The target is bacteriohemerythrin from Anaerolineae.

Target sequence: MITWDDSMTTGVAEIDAQHKELIERYNAFAETLYSHTFMTLEAGELLDFLQFYAVWHFEREEECFHKYECPVAAANKEAHAEFIHKFGQFYEQWQTQGMKPELIRQTFAELGVWIANHIRKIDTELYPCYVAHSQQ

Starting minibinder: REEEMEELMRLMREAFEALRAYRADPTPETRRRLESAFEAFREKAVRLYGSEFGSALQRVFRRLMQ

All structures and binding effects described here are computed predictions, and none comes from an experiment.

The first variant puts lysine in place of the binder's Arg13, phenylalanine in place of Tyr49, leucine in place of Phe53 and arginine in place of Leu57. Predicted binding is weaker than for the starting design, which remains the template, the best design so far and the basis for further substitutions. In the template, Arg13 forms a salt bridge with target Glu45, while Tyr49, Phe53 and Leu57 together cover an aromatic patch made of target Phe49, Phe52, Tyr53 and Trp56. The variant cannot be placed reliably on the target, and no one substitution can be blamed.

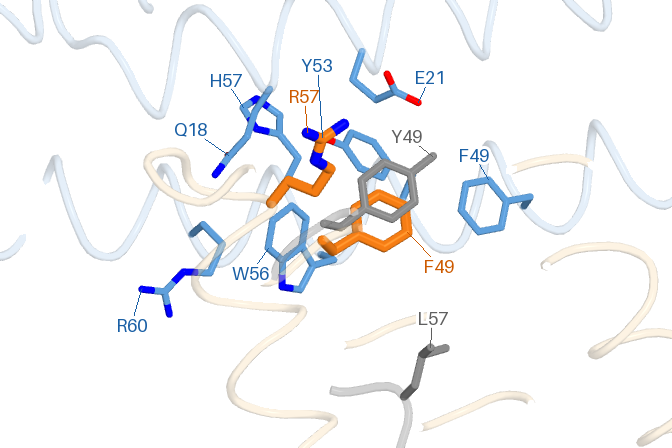
Phenylalanine in place of Tyr49 and arginine in place of Leu57, overlaid on the template's pose, with old side chains gray, new ones orange and target residues, including Glu21, Phe49, Tyr53 and Trp56, blue. Throughout, dashed lines are the polar contacts of just the one model drawn; the text goes by what most predictions agree on, which may be fewer bonds.

Phenylalanine in place of Tyr49, now alone, is predicted to be deleterious. This tyrosine, on the binder's second helix, lies against target Phe49 and Tyr53 and hydrogen-bonds to target Glu21. Phenylalanine keeps the ring but lacks the hydroxyl, and the variant has no dependable bound arrangement, which suggests that the hydrogen bond helps to position the binder.

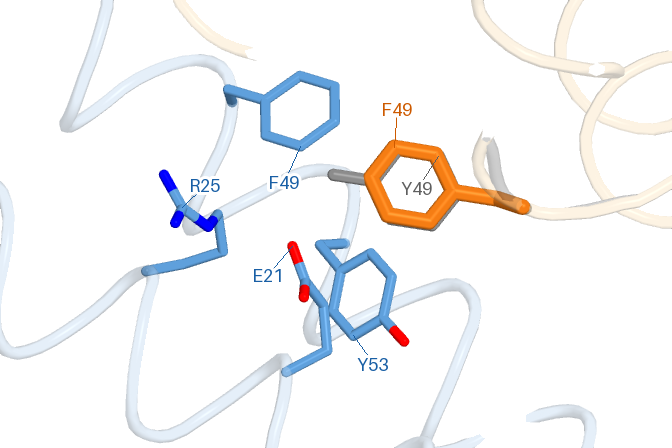
Phenylalanine in place of Tyr49, overlaid on the template's pose beside target Glu21, Arg25, Phe49 and Tyr53.

With glutamine in place of Tyr49, computed binding goes down, and the binder's position is again uncertain. Glutamine can form hydrogen bonds but has no ring to lay against the target's aromatics. Read alongside the phenylalanine result, this implies that the site needs both features of tyrosine.

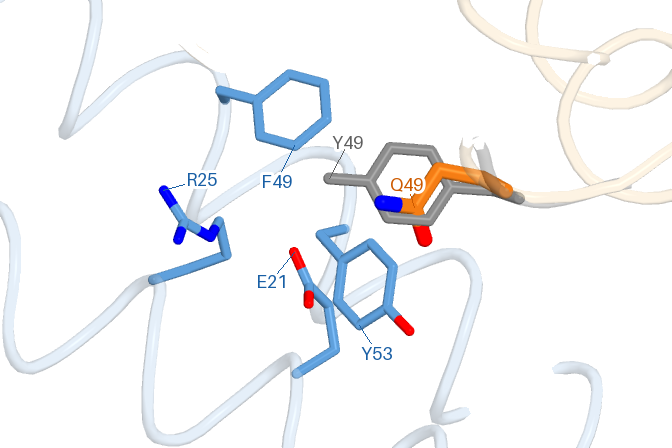
Glutamine in place of Tyr49, overlaid on the template's pose beside target Glu21, Arg25, Phe49 and Tyr53.

The next variant has tyrosine in place of Ala15, asparagine in place of Asp25, aspartate in place of Ser51 and phenylalanine in place of Ala56. Predicted binding is much stronger, and this becomes the template, with all four substitutions kept. Binder positions 15, 25 and 51 make no lasting contact with the target before or after. On the third helix, however, Ala56 only grazes target Phe52 and Trp56, whereas Phe56 rests against both and reaches target Val55 and Glu59.

Elsewhere, the binder's Met12 and Phe16 now meet target Asp48, and its Phe41 meets target Phe52. A large ring covering exposed aromatic surface is a plausible source of the gain, although Phe56 is not introduced separately.

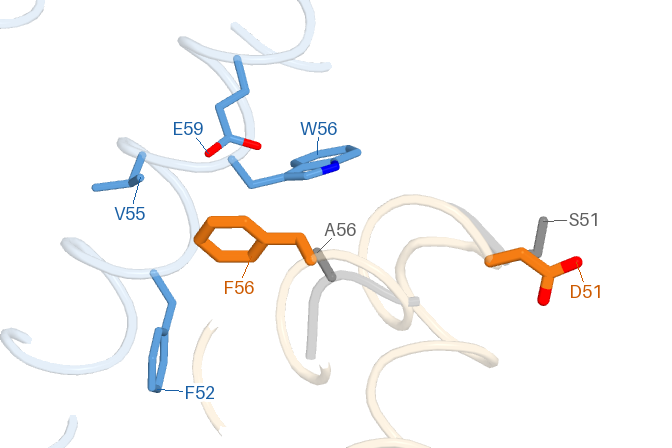
Phenylalanine in place of Ala56 and aspartate in place of Ser51, with target Phe52, Val55, Trp56 and Glu59.

Tyrosine in place of Met12, valine in place of Phe16, lysine in place of Phe53 and tyrosine in place of Phe56 give a variant that is far inferior by the score. All the replaced side chains touch target Phe52 in the template, and no convincing complex emerges without them. Burying a charged lysine among aromatic rings could be costly, but so could reshaping the first helix's contact surface.

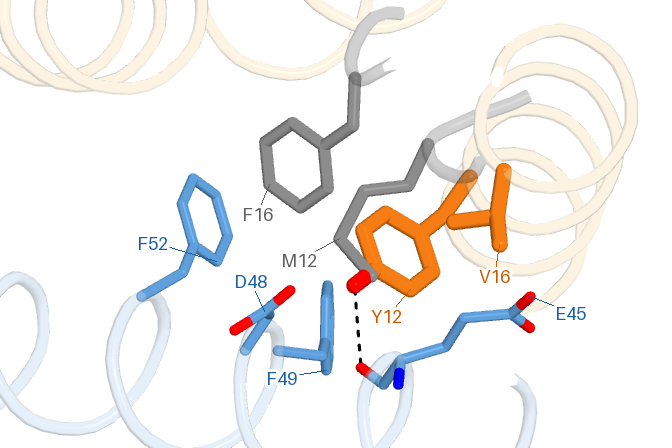
Tyrosine in place of Met12 and valine in place of Phe16, with target Glu45, Asp48, Phe49 and Phe52.

Another combination places asparagine at the binder's Phe16, tryptophan at Phe41 and tyrosine at both Phe53 and Phe56. Computed binding goes down. Asn16 merely brushes target Glu45 and Asp48, giving up the old ring's packing against Asp48 and Phe52. The binder's Tyr53 keeps target Tyr53 and Trp56 but loses Phe49 and Phe52, and its Met12 also parts from Phe52. Trp41 holds its contact, Tyr56 adds a hydrogen bond to the backbone of target Phe52, and Met9 gains target Leu46, but these apparently cannot repay the lost packing.

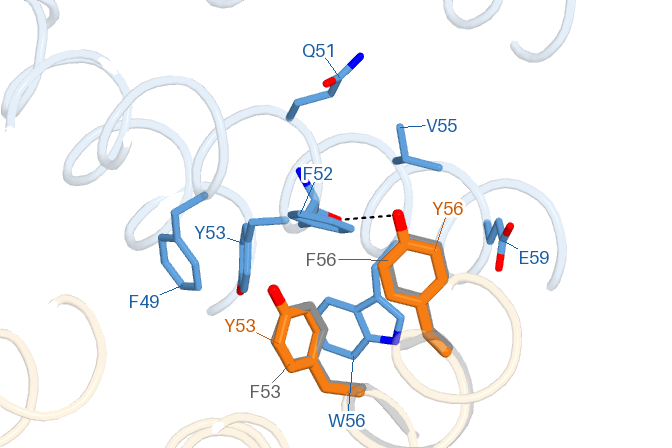
Tyrosine in place of both Phe53 and Phe56, with target residues including Phe49, Phe52, Tyr53 and Trp56.

Asparagine in place of Met9 weakens predicted binding. From the first helix, the methionine lies against target Glu45 and Phe49, while asparagine makes only glancing contact with target Glu45 and Leu46. The shorter, polar side chain probably lacks the reach and nonpolar surface needed to cover the ring.

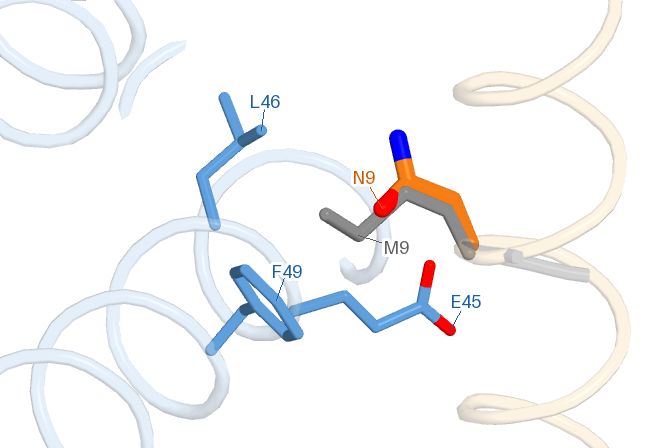
Asparagine in place of Met9, with target Glu45, Leu46 and Phe49.

Arginine in place of Phe41 is predicted to be strongly deleterious. In the template, this second-helix ring touches target Phe52, and the variant yields no trustworthy binding geometry. The target has many acidic residues, but this spot is hydrophobic, and a charge here would likely lose its surrounding water without finding a partner.

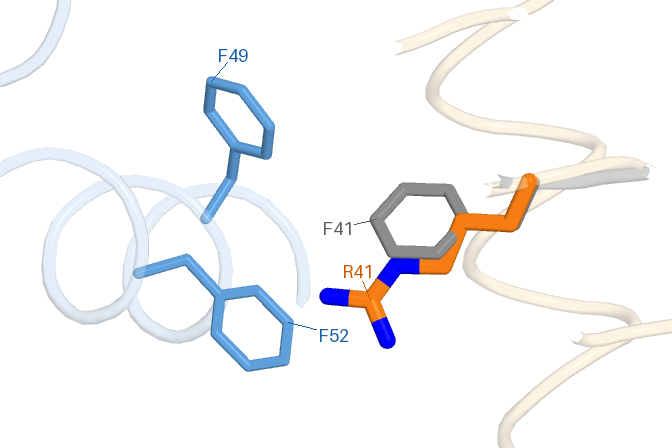
Arginine in place of Phe41, overlaid on the template's pose beside target Phe49 and Phe52.

With tyrosine in place of Arg13, arginine in place of Phe41, phenylalanine in place of Tyr49 and tryptophan in place of Arg59, computed binding drops sharply. The binder cannot be positioned with any certainty. The substitutions at 13 and 59 remove the charges that pair with target Glu45 and Glu59, but the other two have each been unfavorable alone, so the result says little about those salt bridges.

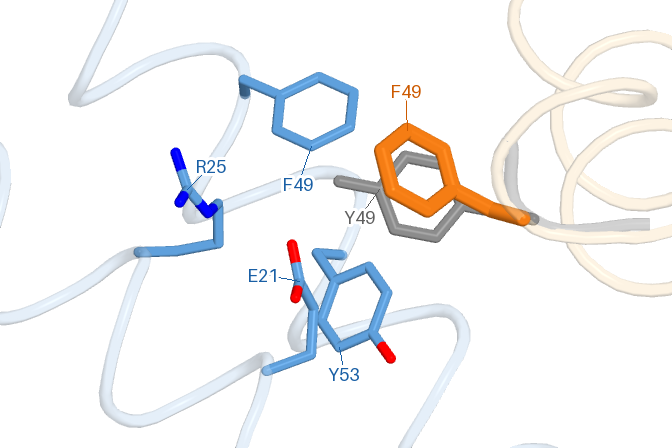
Phenylalanine in place of Tyr49, overlaid on the template's pose near target Glu21, Arg25, Phe49 and Tyr53.

Tyrosine in place of Phe56, by itself, is predicted to be neutral, and the template keeps its phenylalanine. Either ring lies against target Phe52, Val55, Trp56 and Glu59, so the site seems to accept a hydroxyl without rewarding it. The losses in the earlier combinations containing Tyr56 therefore probably arise from their other substitutions.

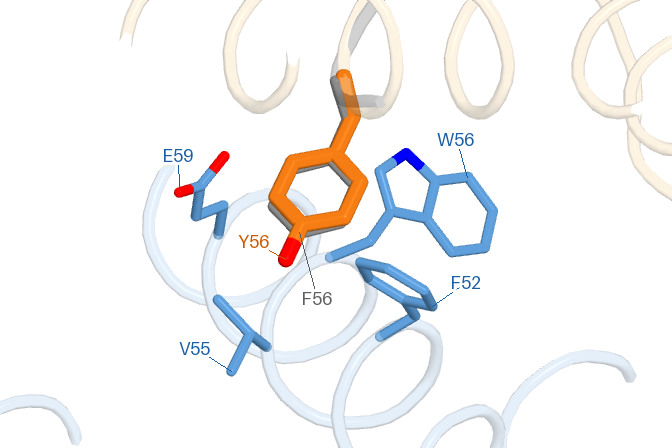
Tyrosine in place of Phe56, with target Phe52, Val55, Trp56 and Glu59.

A variant with tyrosine in place of each of Arg1, Leu8 and Phe56, plus methionine in place of Phe16, has much weaker predicted binding and no well-defined complex. In the template, Arg1 skims target Glu21, Leu8 sits against target Phe49, and Phe16 contacts target Asp48 and Phe52. Since Tyr56 is tolerated alone, suspicion falls on the other three. Crowding by a ring at position 8 is one possibility.

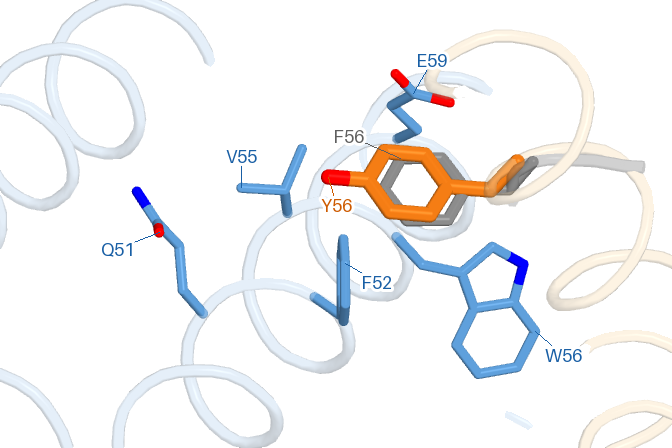
Tyrosine in place of Phe56, overlaid on the template's pose beside target Gln51, Phe52, Val55, Trp56 and Glu59.

Phenylalanine in place of Arg59 sends computed binding far down. The arginine, on the third helix, forms a salt bridge with target Glu59, whereas phenylalanine finds no consistent partner on the target. Although a ring suits position 56, one helical turn away, this position appears to need a positive charge.

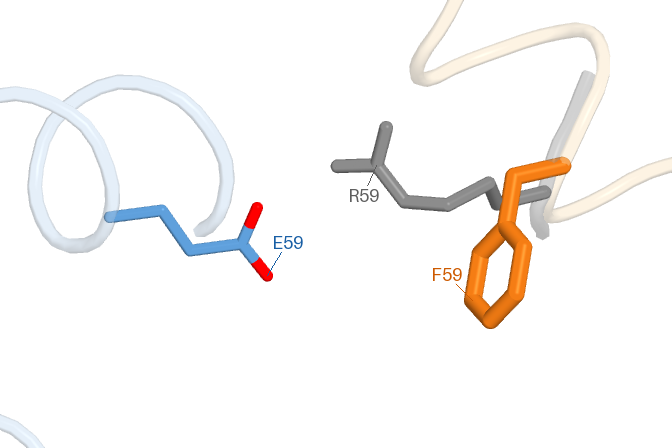
Phenylalanine in place of Arg59, with target Glu59.

Lysine in place of the binder's Glu52 leaves predicted binding about the same and is not carried forward. The glutamate forms a salt bridge with target Arg60. Lysine still lies against that arginine, but now both it and the binder's Arg59 bring like charges close to it. The contacts alone would suggest a loss and do not explain the result, though water may screen these charges.

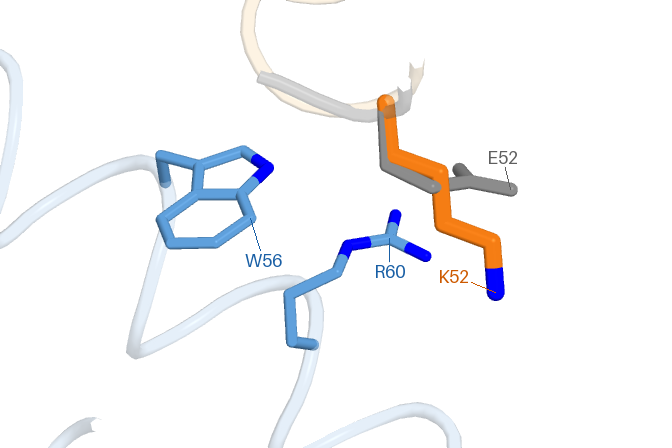
Lysine in place of Glu52, with target Trp56 and Arg60.

Isoleucine in place of the binder's Phe53 is markedly inferior by the score. The phenylalanine spans target Phe49, Phe52, Tyr53 and Trp56, of which isoleucine retains only Phe52 and Trp56. The binder's Met12 and Phe16 also lose target Phe52, although Met9 picks up target Leu46. Hydrophobicity alone seems insufficient here, and the broad, flat ring may help to seat the first helix as well as its own.

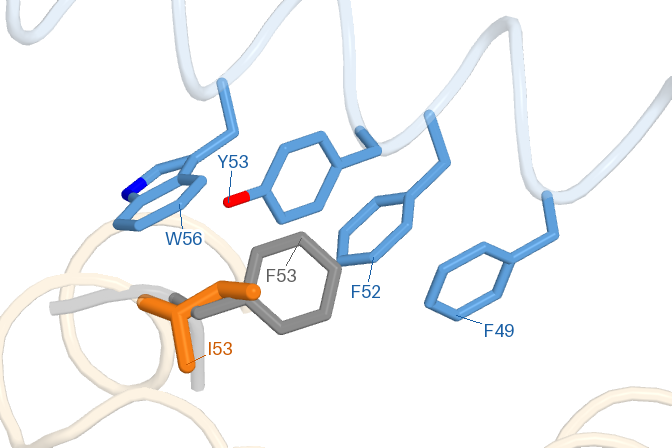
Isoleucine in place of Phe53, with target Phe49, Phe52, Tyr53 and Trp56.

Glutamine in place of Tyr49, this time on the template carrying Phe56, is predicted to be highly deleterious. No reliable placement is found for the variant. The added packing elsewhere apparently does not relieve the need for a tyrosine linking target Glu21 with the aromatic patch.

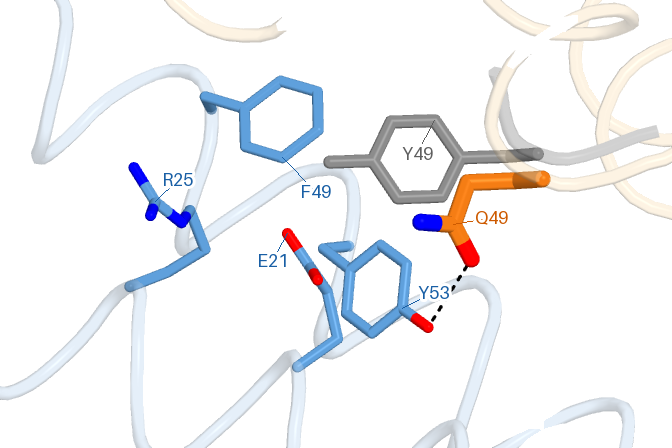
Glutamine in place of Tyr49, with target Glu21, Arg25, Phe49 and Tyr53.

When alanine stands in place of Leu57, predicted binding is weaker. This third-helix position still touches target Phe52, but the binder's Phe16 no longer does. Leucine's bulk may support the cluster of side chains around that ring, so a substitution can preserve its own contact while disturbing another.

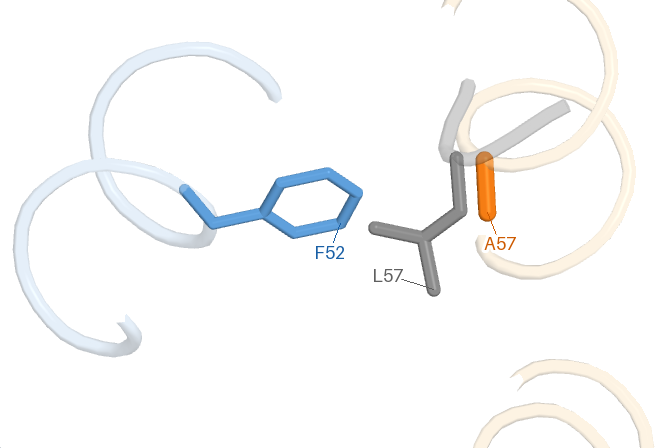
Alanine in place of Leu57, with target Phe52.

Alanine in place of Leu8 brings computed binding down steeply. Leucine reaches from the first helix to target Phe49, which alanine's methyl group scarcely meets. The binder's Met5 gains contact with the same ring, evidently without compensating. Leucine likely fills a space that matters more than its single target partner would suggest.

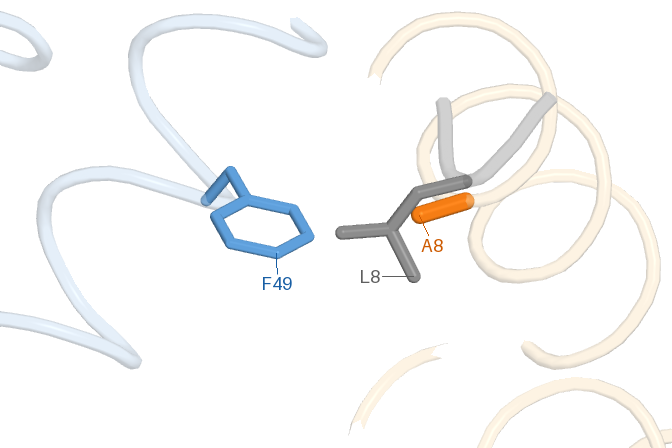
Alanine in place of Leu8, with target Phe49.

Alanine in place of Leu64 is predicted to be beneficial, and the variant becomes the template. Neither side chain, near the end of the third helix, has a persistent contact with the target, so the contacts offer no explanation. Alanine favors helices and exposes less hydrophobic surface, but an effect through the binder's own fold is conjecture.

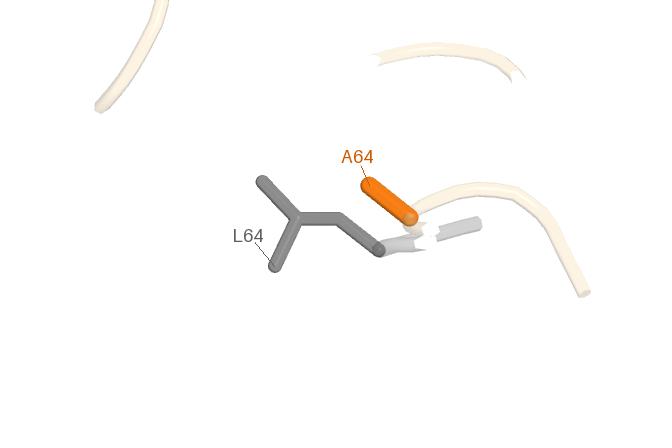
Alanine in place of Leu64, with no target residue near enough to be drawn.

With leucine in place of Phe16, the variant is superior by the score to the template carrying Ala64, and replaces it. Leucine keeps the contact with target Asp48 and gives up the one with target Phe52, so added contact does not account for the gain. A smaller hydrophobic side chain may fit more comfortably on this part of the first helix. Valine, asparagine and methionine appear here only alongside other substitutions, so they cannot be fairly compared with leucine.

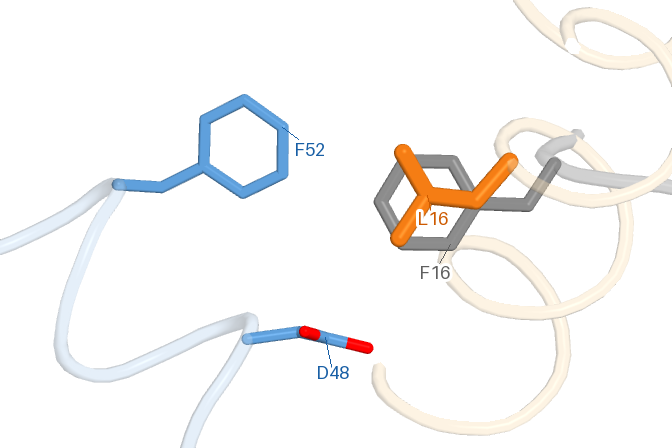
Leucine in place of Phe16, with target Asp48 and Phe52.

This variant is the best design overall, with much stronger predicted binding than the start and a confidently modelled interface. It carries Tyr15, Leu16, Asn25, Asp51, Phe56 and Ala64.

Final sequence: REEEMEELMRLMREYLEALRAYRANPTPETRRRLESAFEAFREKAVRLYGDEFGSFLQRVFRRAMQ

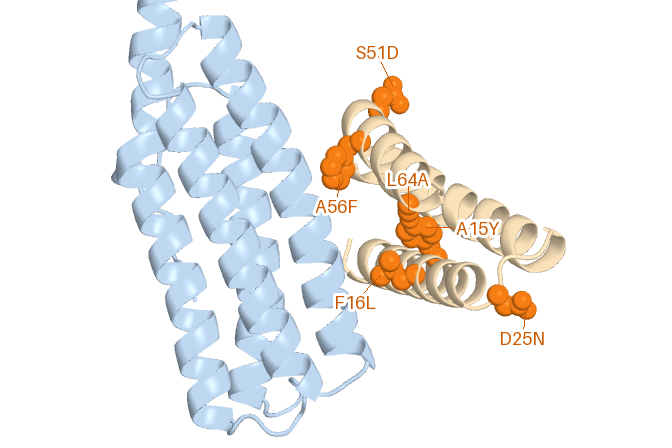
The whole final complex, with the target pale blue, the binder pale orange and side chains that differ from the start as orange spheres.

The predictions favor a binder that covers the target's Phe49, Phe52, Tyr53 and Trp56 with well-fitted nonpolar side chains. On the binder, that means phenylalanine at 41 and 53, phenylalanine or tyrosine at 56, and leucine at 8 and 57. Methionine is preferred to asparagine at 9, and Met12 makes broad contact, though it is never changed alone. Leucine is preferred to phenylalanine at 16. Position 49 favors tyrosine, whose ring joins the patch while its hydroxyl reaches target Glu21.

Around this center, the best-supported charge pair is binder Arg59 with target Glu59. The binder's Arg1 and Arg13 pair with target Glu21 and Glu45 in the final model, but their individual worth is untested, and its Glu52 tolerates charge reversal. Away from the interface, alanine is favored over leucine at 64. The predictions argue against shortening the binder's hydrophobic side chains at 8, 9 and 57, placing a positive charge at 41, removing the ring at 53, trading Arg59 for an aromatic residue, or giving up either the ring or the hydroxyl of Tyr49.